# Side-chain swaps in an antibody Fv against a DUF5615 protein

The target is a DUF5615 domain-containing protein from Actinomycetes.

Target sequence: MTGTRRARLLLDEMLSGTIAARLRDHNLDVTAVVEEPALLSTPDEDLLAFATDQRRVLVTINIADFAPIANDWRRVGRTHHGLVYVANRTFPQDRSFVGAITNALVSLCASGAAPRPGTEVFLARLDGRTGRGAVKD

Starting Fv: VH: QVQLVQSGAEVKKPGASVKVSCKAFGYTFTEHVMHWVRQAPGQGLEWVGWINPRFDATNYAQKFQGRVTMTRDTSISTAYMELSRLRSDDTAVYYCARTAEGGKALAIWGQGTMVTVSS VL: DIQMTQSPSSVSASVGDRVTIACRASESVIDNLNWYQQRPGKAPQLLIYAADSLQSGVPSRFSGSGSGTDFTLTINSLQPEDFATYYCQQVIGKRATFGGGTKLEIK

Predicted structure:
Amino acid sequence: MTGTRRARLLLDEMLSGTIAARLRDHNLDVTAVVEEPALLSTPDEDLLAFATDQRRVLVTINIADFAPIANDWRRVGRTHHGLVYVANRTFPQDRSFVGAITNALVSLCASGAAPRPGTEVFLARLDGRTGRGAVKD
Amino acid sequence: QVQLVQSGAEVKKPGASVKVSCKAFGYTFTEHVMHWVRQAPGQGLEWVGWINPRFDATNYAQKFQGRVTMTRDTSISTAYMELSRLRSDDTAVYYCARTAEGGKALAIWGQGTMVTVSS
Amino acid sequence: DIQMTQSPSSVSASVGDRVTIACRASESVIDNLNWYQQRPGKAPQLLIYAADSLQSGVPSRFSGSGSGTDFTLTINSLQPEDFATYYCQQVIGKRATFGGGTKLEIK
């Protein structure tokens, strides 16, 4: 049973509820911090702990704050439920941001490429330029 | 009825401190973030900071770092903002404001507390 | 901190006019932008959240648009009760910033 479930996502508070709503239209189990008053302004380590307790992959553009926390957890043997990093160089915060993130997250979950517990991935664009001769941002 | 009720007006001398209270009614105090926003006479709105009462976590605008302290007493559903080393340009109406049921917008506002700093 | 610039600082208009107010962020806030109305002597009231979502109870003549760094509040068919000051506010990340405000005066 548990091996057949798609990844469940938690979007950090810098990601809009519009992304969450669109992901739910694709039958993904998504919670957005901005939709949950009790989660707003939660300290980053507590938010990662909450995502882990709920068995959700945390999706964030705040790599600078979460990467050190993830490294510290790894050092002390504490395991999170997965992190997806959204880099500004890969996903510019322009008019296409909401659509691009949505499509990329749908593809990530559908392909089974969502991070395993204790691992982190950088979200790749869906537009087909992530493979051969990949351009780094 | 959800409402925020603030303490009364204060008159202070430069160098003093002021502590404004904001009592919450009609909702679970620990389930929403509380913001503080000020407005000097004839001026615009200025964000001071927030407190998350559940975690006793705070964040302050850079301008107020070192002079502002936000606290809460969950047993009486009350948030506090203390501003120290007052100067005349701290004269303002100070508002507490609670986040909406969804999102980070400030949907519920207190009546405001006038703080006057004069020699 | 992200700086928010509103323009114009004031505008005079007649009842029935269409008014637009601009707000620019010094860096992208995606859609994390709110609009508030403040009538004289009153606390601010939320109008628009998430750039373009109308708060419950706000008349449909108010609308918001934009994303990234450039945002607009539009009032269609201005009414006498719309005489007020309007503020944008960014809320991306852990901190917030208000714009300087736009005072709307009815001629």

Every structure and binding effect described here is computed rather than measured.

## Round 1: L:S53K

The swap L:S53K replaces a CDR-L2 serine that has no lasting contact with the target. (H: and L: mark the binder's heavy and light chains, unprefixed residues are the target's, and each chain is numbered sequentially.)

For this variant, we'd expect binding to be stronger than the starting design's. The lysine just reaches T18, in a target helix, so its length probably helps it span a gap that serine cannot. The variant becomes the running best.

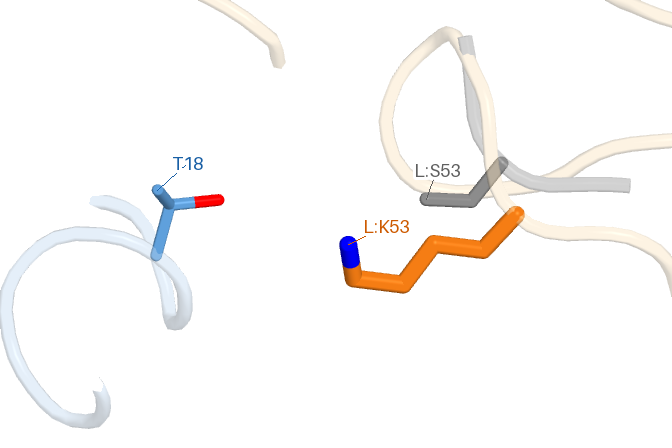
L:S53K beside T18, with the old side chain in gray, the new one in orange and the target in blue. In every panel, a dashed line is a polar contact in that particular model; a bond that most other predictions lack is treated as absent in the text.

## Round 2: H:H32Y + H:W50H + H:R54K

In CDR-H1, H:H32 rests against P37. In CDR-H2, H:W50 lies against S41 and H:R54 grazes A38.

Together, the swaps yield a binder predicted to grip the target more firmly than the running best. H:Y32 and H:K54 keep their predecessors' contacts, while H:H50 adds a hydrogen bond to S41. Elsewhere, L:K94 settles against S41, H:N52 loses a hydrogen bond to the S41 backbone, and H:K104 trades its salt bridge with E13 for a hydrogen bond to that residue's backbone. A smaller, more polar ring may suit S41, but no single swap can take the credit. All three are carried forward.

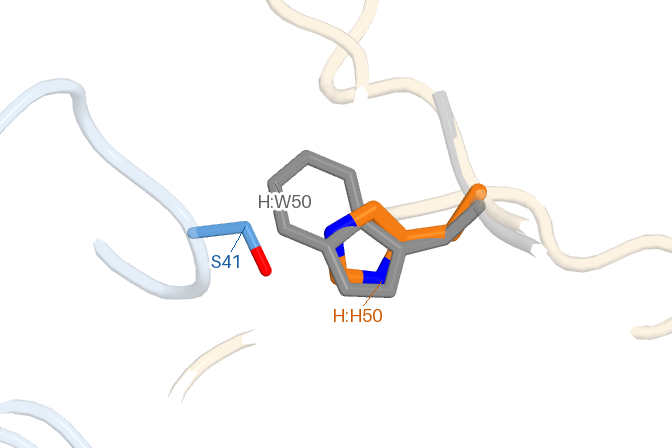
H:W50H next to the target's S41.

## Round 3: L:G93V

L:G93, in CDR-L3, only brushes the target loop residues E13 and M14.

With L:G93V introduced, the predicted affinity holds about steady. The valine finds no stable partner, and H:T99 loses its contact with L40. The added bulk appears to buy nothing, and the glycine stays.

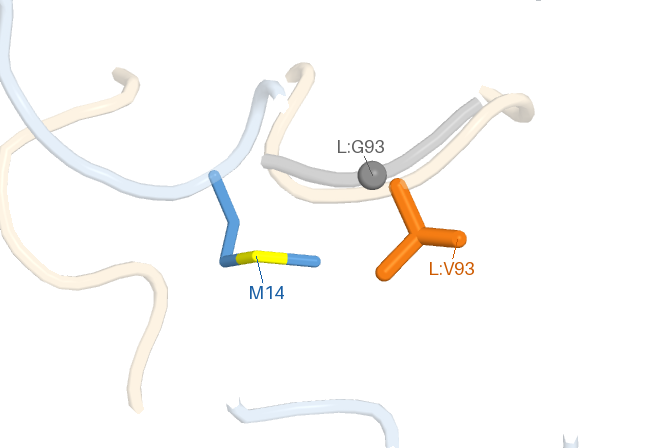
L:G93V with the target's M14.

## Round 4: L:I92N

The neighboring L:I92 makes a hydrophobic contact with M14.

Modelled binding under L:I92N is essentially preserved. The asparagine only skims M14 and L:K94 leaves S41, but H:N52 meets S41 and H:K104 exchanges its backbone hydrogen bond for the earlier E13 salt bridge. Either these shifts offset one another or the isoleucine contributes little. The swap is not kept.

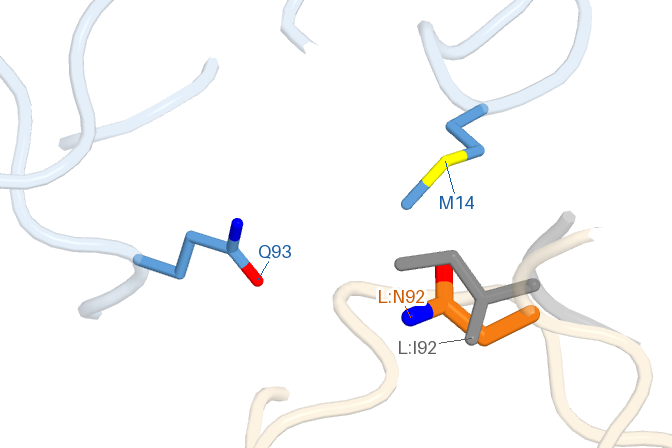
L:I92N with the target's M14 and Q93.

## Round 5: L:K94L

L:K94, also in CDR-L3, lies against S41 and forms a salt bridge with D44.

For the L:K94L variant, we'd expect binding to be far weaker than the running best's. Leucine still touches S41 but cannot pair with the aspartate. The hydrogen bonds from H:K104 to the E13 backbone and from L:S28 to Q93 also go, as does the L:I92 contact with M14. The missing charge is the likeliest cause, and the lysine stays.

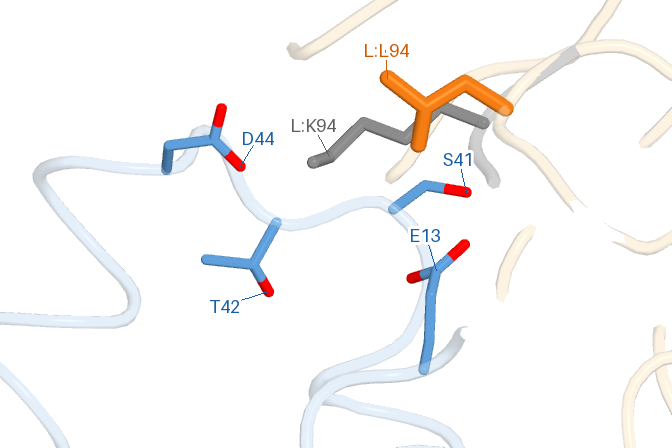
L:K94L among the target's E13, S41, T42 and D44.

## Round 6: H:F55Y

The ring of H:F55, in CDR-H2, covers T42, P43 and D46, where a target loop runs into a helix.

H:F55Y yields a binder predicted to grip about as firmly as the running best. Tyrosine covers the same residues, which suggests that the ring does the work and the hydroxyl is merely tolerated. Phenylalanine is retained.

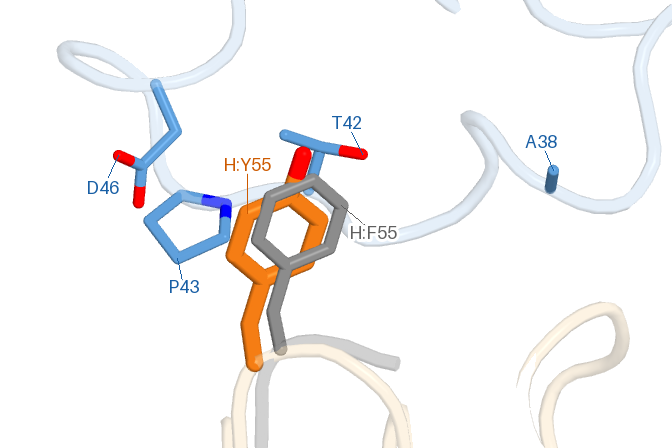
H:F55Y with the target's A38, T42, P43 and D46.

## Round 7: L:K94V

This swap puts a short, branched side chain in place of the lysine that engages S41 and D44.

With L:K94V introduced, the computed affinity falls sharply. Valine makes no sustained contact with the target. A new contact between H:K104 and E13 apparently cannot make up for the salt bridge, and the running best stands.

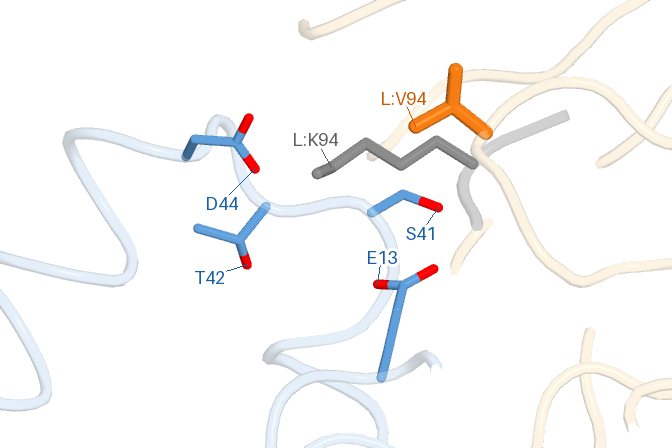
L:K94V with the target's E13, S41, T42 and D44.

## Round 8: L:K94Q

Here the same lysine, with its S41 contact and D44 salt bridge, gives way to a polar, neutral glutamine.

Predicted binding under L:K94Q is severely impaired. Glutamine only grazes E13 and S41, while H:K104 again moves against E13. Leucine, valine and glutamine differ in shape and polarity but all lack a positive charge, which points to the pairing with D44 as what matters. The swap is dropped.

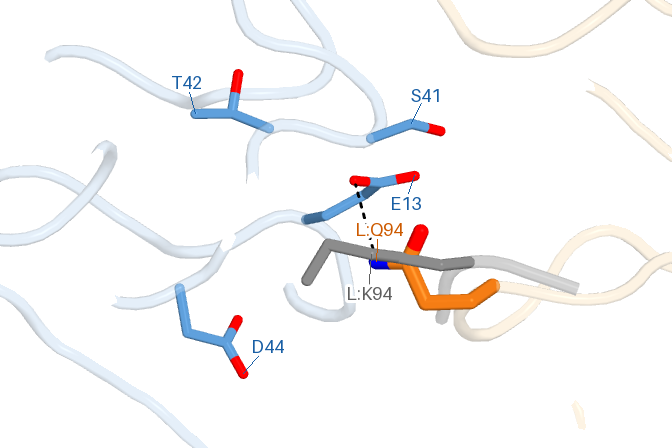
L:K94Q with the target's E13, S41, T42 and D44.

## Round 9: H:T99I

H:T99, in CDR-H3, sits against the target loop residue L40.

For the H:T99I variant, we'd expect weaker binding than the running best's. Isoleucine keeps L40 and also reaches P37, so the contacts do not explain the loss. The site may prefer threonine's smaller size or its hydroxyl. Threonine stays.

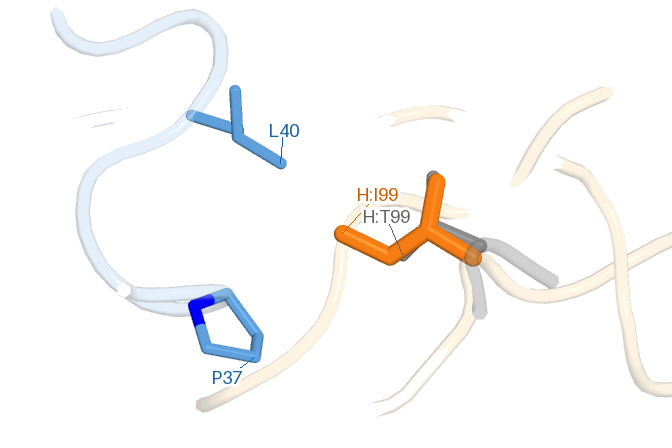
H:T99I beside the target's P37 and L40.

## Round 10: L:S28G

L:S28, in CDR-L1, leans on Q93 and hydrogen-bonds to both its side chain and its backbone.

L:S28G yields a binder expected to hold the target about as firmly as the running best. Glycine loses those bonds and keeps only a faint touch on Q93. Perhaps water serves these polar groups nearly as well as they serve each other. The running best is unchanged.

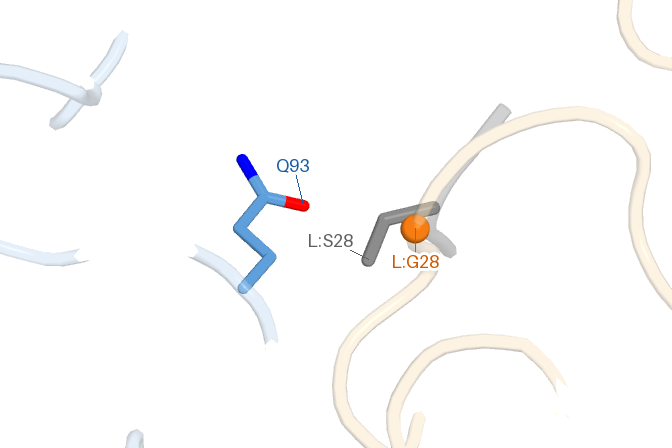
L:S28G next to the target's Q93.

## Round 11: L:N32V

L:N32, further along CDR-L1, lightly touches E13 and M14.

With L:N32V introduced, the modelled affinity drops steeply. Valine has no steady target partner, L:S28 loses a hydrogen bond to Q93, and H:K104 switches from the E13 backbone to a salt bridge with its side chain. These changes hardly explain so large a loss, though a branched, nonpolar residue may fit poorly beside the loop's polar groups. Asparagine is retained.

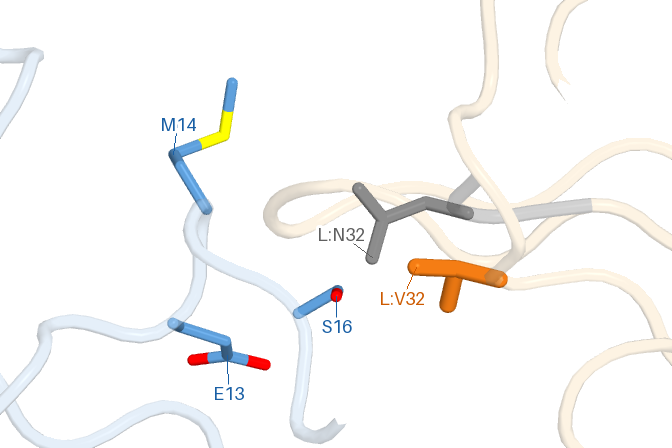
L:N32V with the target's E13, M14 and S16.

## Round 12: L:G93N

The CDR-L3 glycine that brushes E13 and M14 now becomes asparagine.

Predicted binding under L:G93N is improved. L:N93 nestles against M14, which valine at this position does not do. Shape is a plausible reason: asparagine branches further from the backbone and better tolerates the conformations that glycine often adopts. This variant becomes the running best.

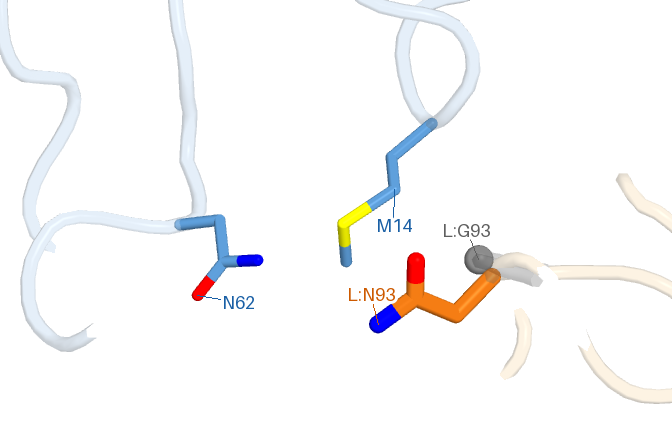
L:G93N with the target's M14 and N62.

## Round 13: H:H50W + H:F55N + H:K104P

H:H50 hydrogen-bonds to S41, and H:F55 covers T42, P43 and D46. H:K104, in CDR-H3, lies along V34 and L40 and hydrogen-bonds to the E13 backbone.

For this variant, we'd expect binding to be far weaker than the running best's. The binder cannot be placed reliably on the target, so its new contacts are unknown. Losing the aromatic cover, or putting a rigid proline into CDR-H3, could each be costly, but the effects of the three swaps cannot be separated. None is kept.

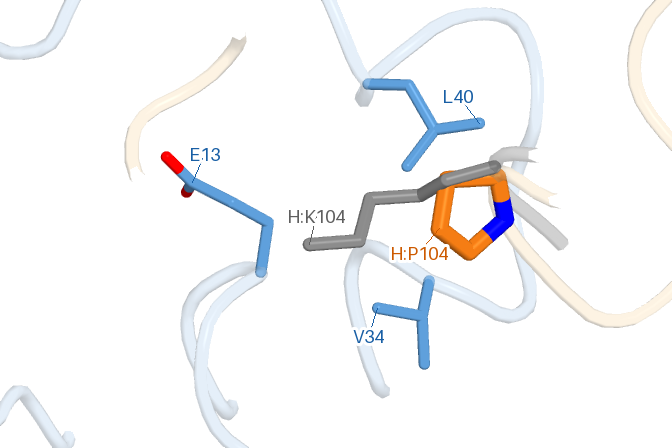
H:K104P with the target's E13, V34 and L40.

## Round 14: H:K54W

H:K54, in CDR-H2, makes only glancing contact with A38.

H:K54W yields a binder predicted to grip about as firmly as the running best. The tryptophan finds no lasting contact, which suggests a position on the rim of the interface, with room for a large side chain but little use for it. Lysine stays.

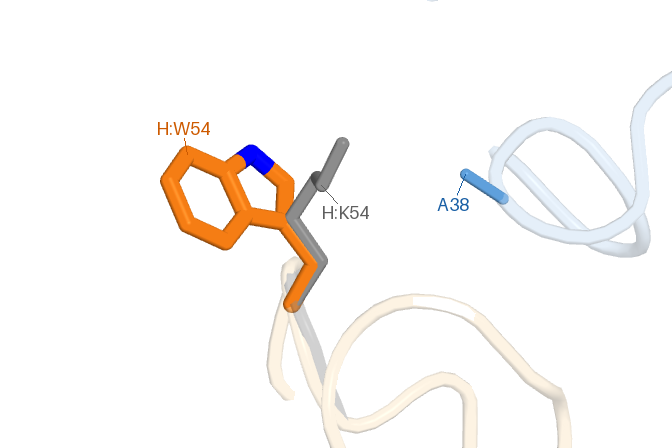
H:K54W with the target's A38.

## Round 15: L:I30Y

L:I30, in CDR-L1, fits against Q93 and F97.

With L:I30Y introduced, the predicted affinity falls. Tyrosine keeps those partners, reaches M14 and I61, and hydrogen-bonds to Q93. However, L:N32 loses a hydrogen bond to the M14 backbone that it makes in the running best. The larger ring may displace this neighbor at a cost greater than its own gains. Isoleucine is retained.

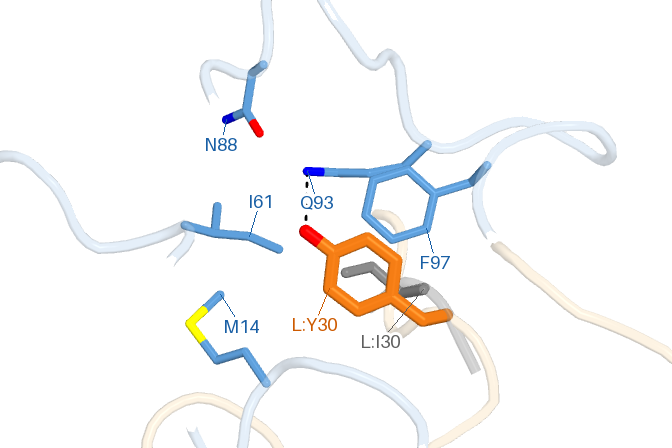
L:I30Y among the target's M14, I61, N88, Q93 and F97.

## Round 16: H:F55S + L:K53S + L:K94P

In the running best, H:F55 rests on T42, P43 and D46, L:K53 hydrogen-bonds to T18, and L:K94 touches S41 and pairs with D44.

Computed binding under these swaps is greatly impaired, and no trustworthy arrangement of the complex emerges. Given rounds 5, 7 and 8, removing L:K94 could be enough, although losing the ring and undoing round 1 may add to the cost. The running best stands.

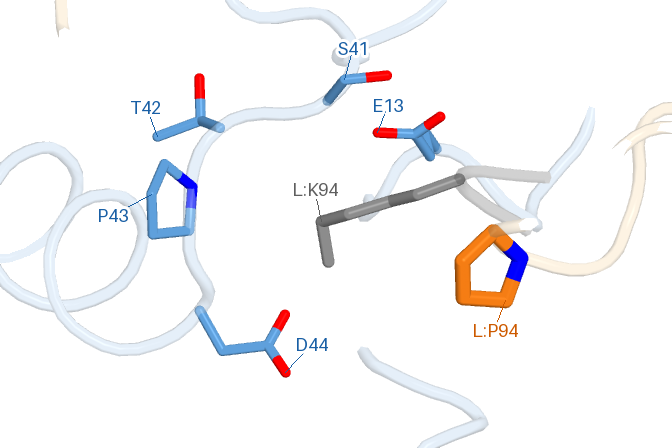
L:K94P, laid onto the earlier design's pose, with the target's E13, S41, T42, P43 and D44.

## Round 17: H:H50W + H:E101D + L:I92V

H:H50 touches and hydrogen-bonds to S41, H:E101 in CDR-H3 grazes E35 and P37, and L:I92 rests against M14.

For this variant, we'd expect weaker binding than the running best's. H:D101 and L:V92 keep the old contacts, while H:W50 touches S41 without the hydrogen bond. H:V33 gains contact with S41, H:N52 bonds to the S41 backbone, and H:K104 moves against E13. A role for the histidine's hydrogen bond would fit round 2, but neither round isolates it. The swaps are not kept.

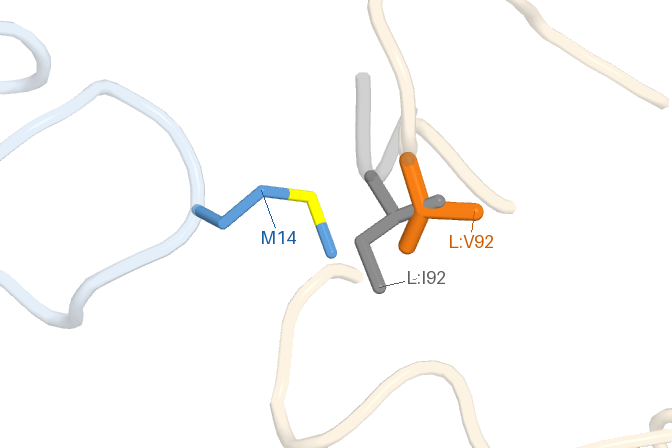
L:I92V beside the target's M14.

## The final design

The overall best is the round 12 variant, which carries H:H32Y + H:W50H + H:R54K + L:S53K + L:G93N. It is predicted to bind far better than the starting design, and its interface is modelled with confidence.

Final Fv: VH: QVQLVQSGAEVKKPGASVKVSCKAFGYTFTEYVMHWVRQAPGQGLEWVGHINPKFDATNYAQKFQGRVTMTRDTSISTAYMELSRLRSDDTAVYYCARTAEGGKALAIWGQGTMVTVSS VL: DIQMTQSPSSVSASVGDRVTIACRASESVIDNLNWYQQRPGKAPQLLIYAADKLQSGVPSRFSGSGSGTDFTLTINSLQPEDFATYYCQQVINKRATFGGGTKLEIK

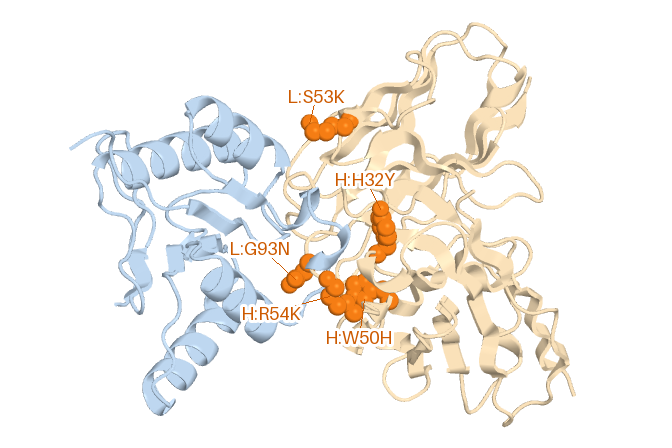
The whole final complex, with the target in pale blue, the binder in pale orange and the side chains that differ from the start as orange spheres.

## What this target wants from a binder

The predictions most clearly favor lysine at L:94, probably for its charge opposite D44, and asparagine at L:32, which hydrogen-bonds to the M14 backbone in the final design. They also favor asparagine at L:93, against M14, and a long lysine at L:53 to reach T18.

The heavy chain holds the stretch from V34 to D46. The favored design has an aromatic ring at H:55 over P43, where phenylalanine and tyrosine serve alike, and a small threonine at H:99 beside L40. Tyrosine at H:32 on P37, histidine at H:50 on S41 and lysine at H:104 near E13 also belong to it, though each is varied only alongside other swaps. Positions H:54, L:28 and L:92 tolerate the single swaps tried.

The predictions argue against neutral residues at L:94, valine at L:32, and extra bulk at H:99 or L:30, where the larger side chains tried touch more of the target yet are expected to bind it less well.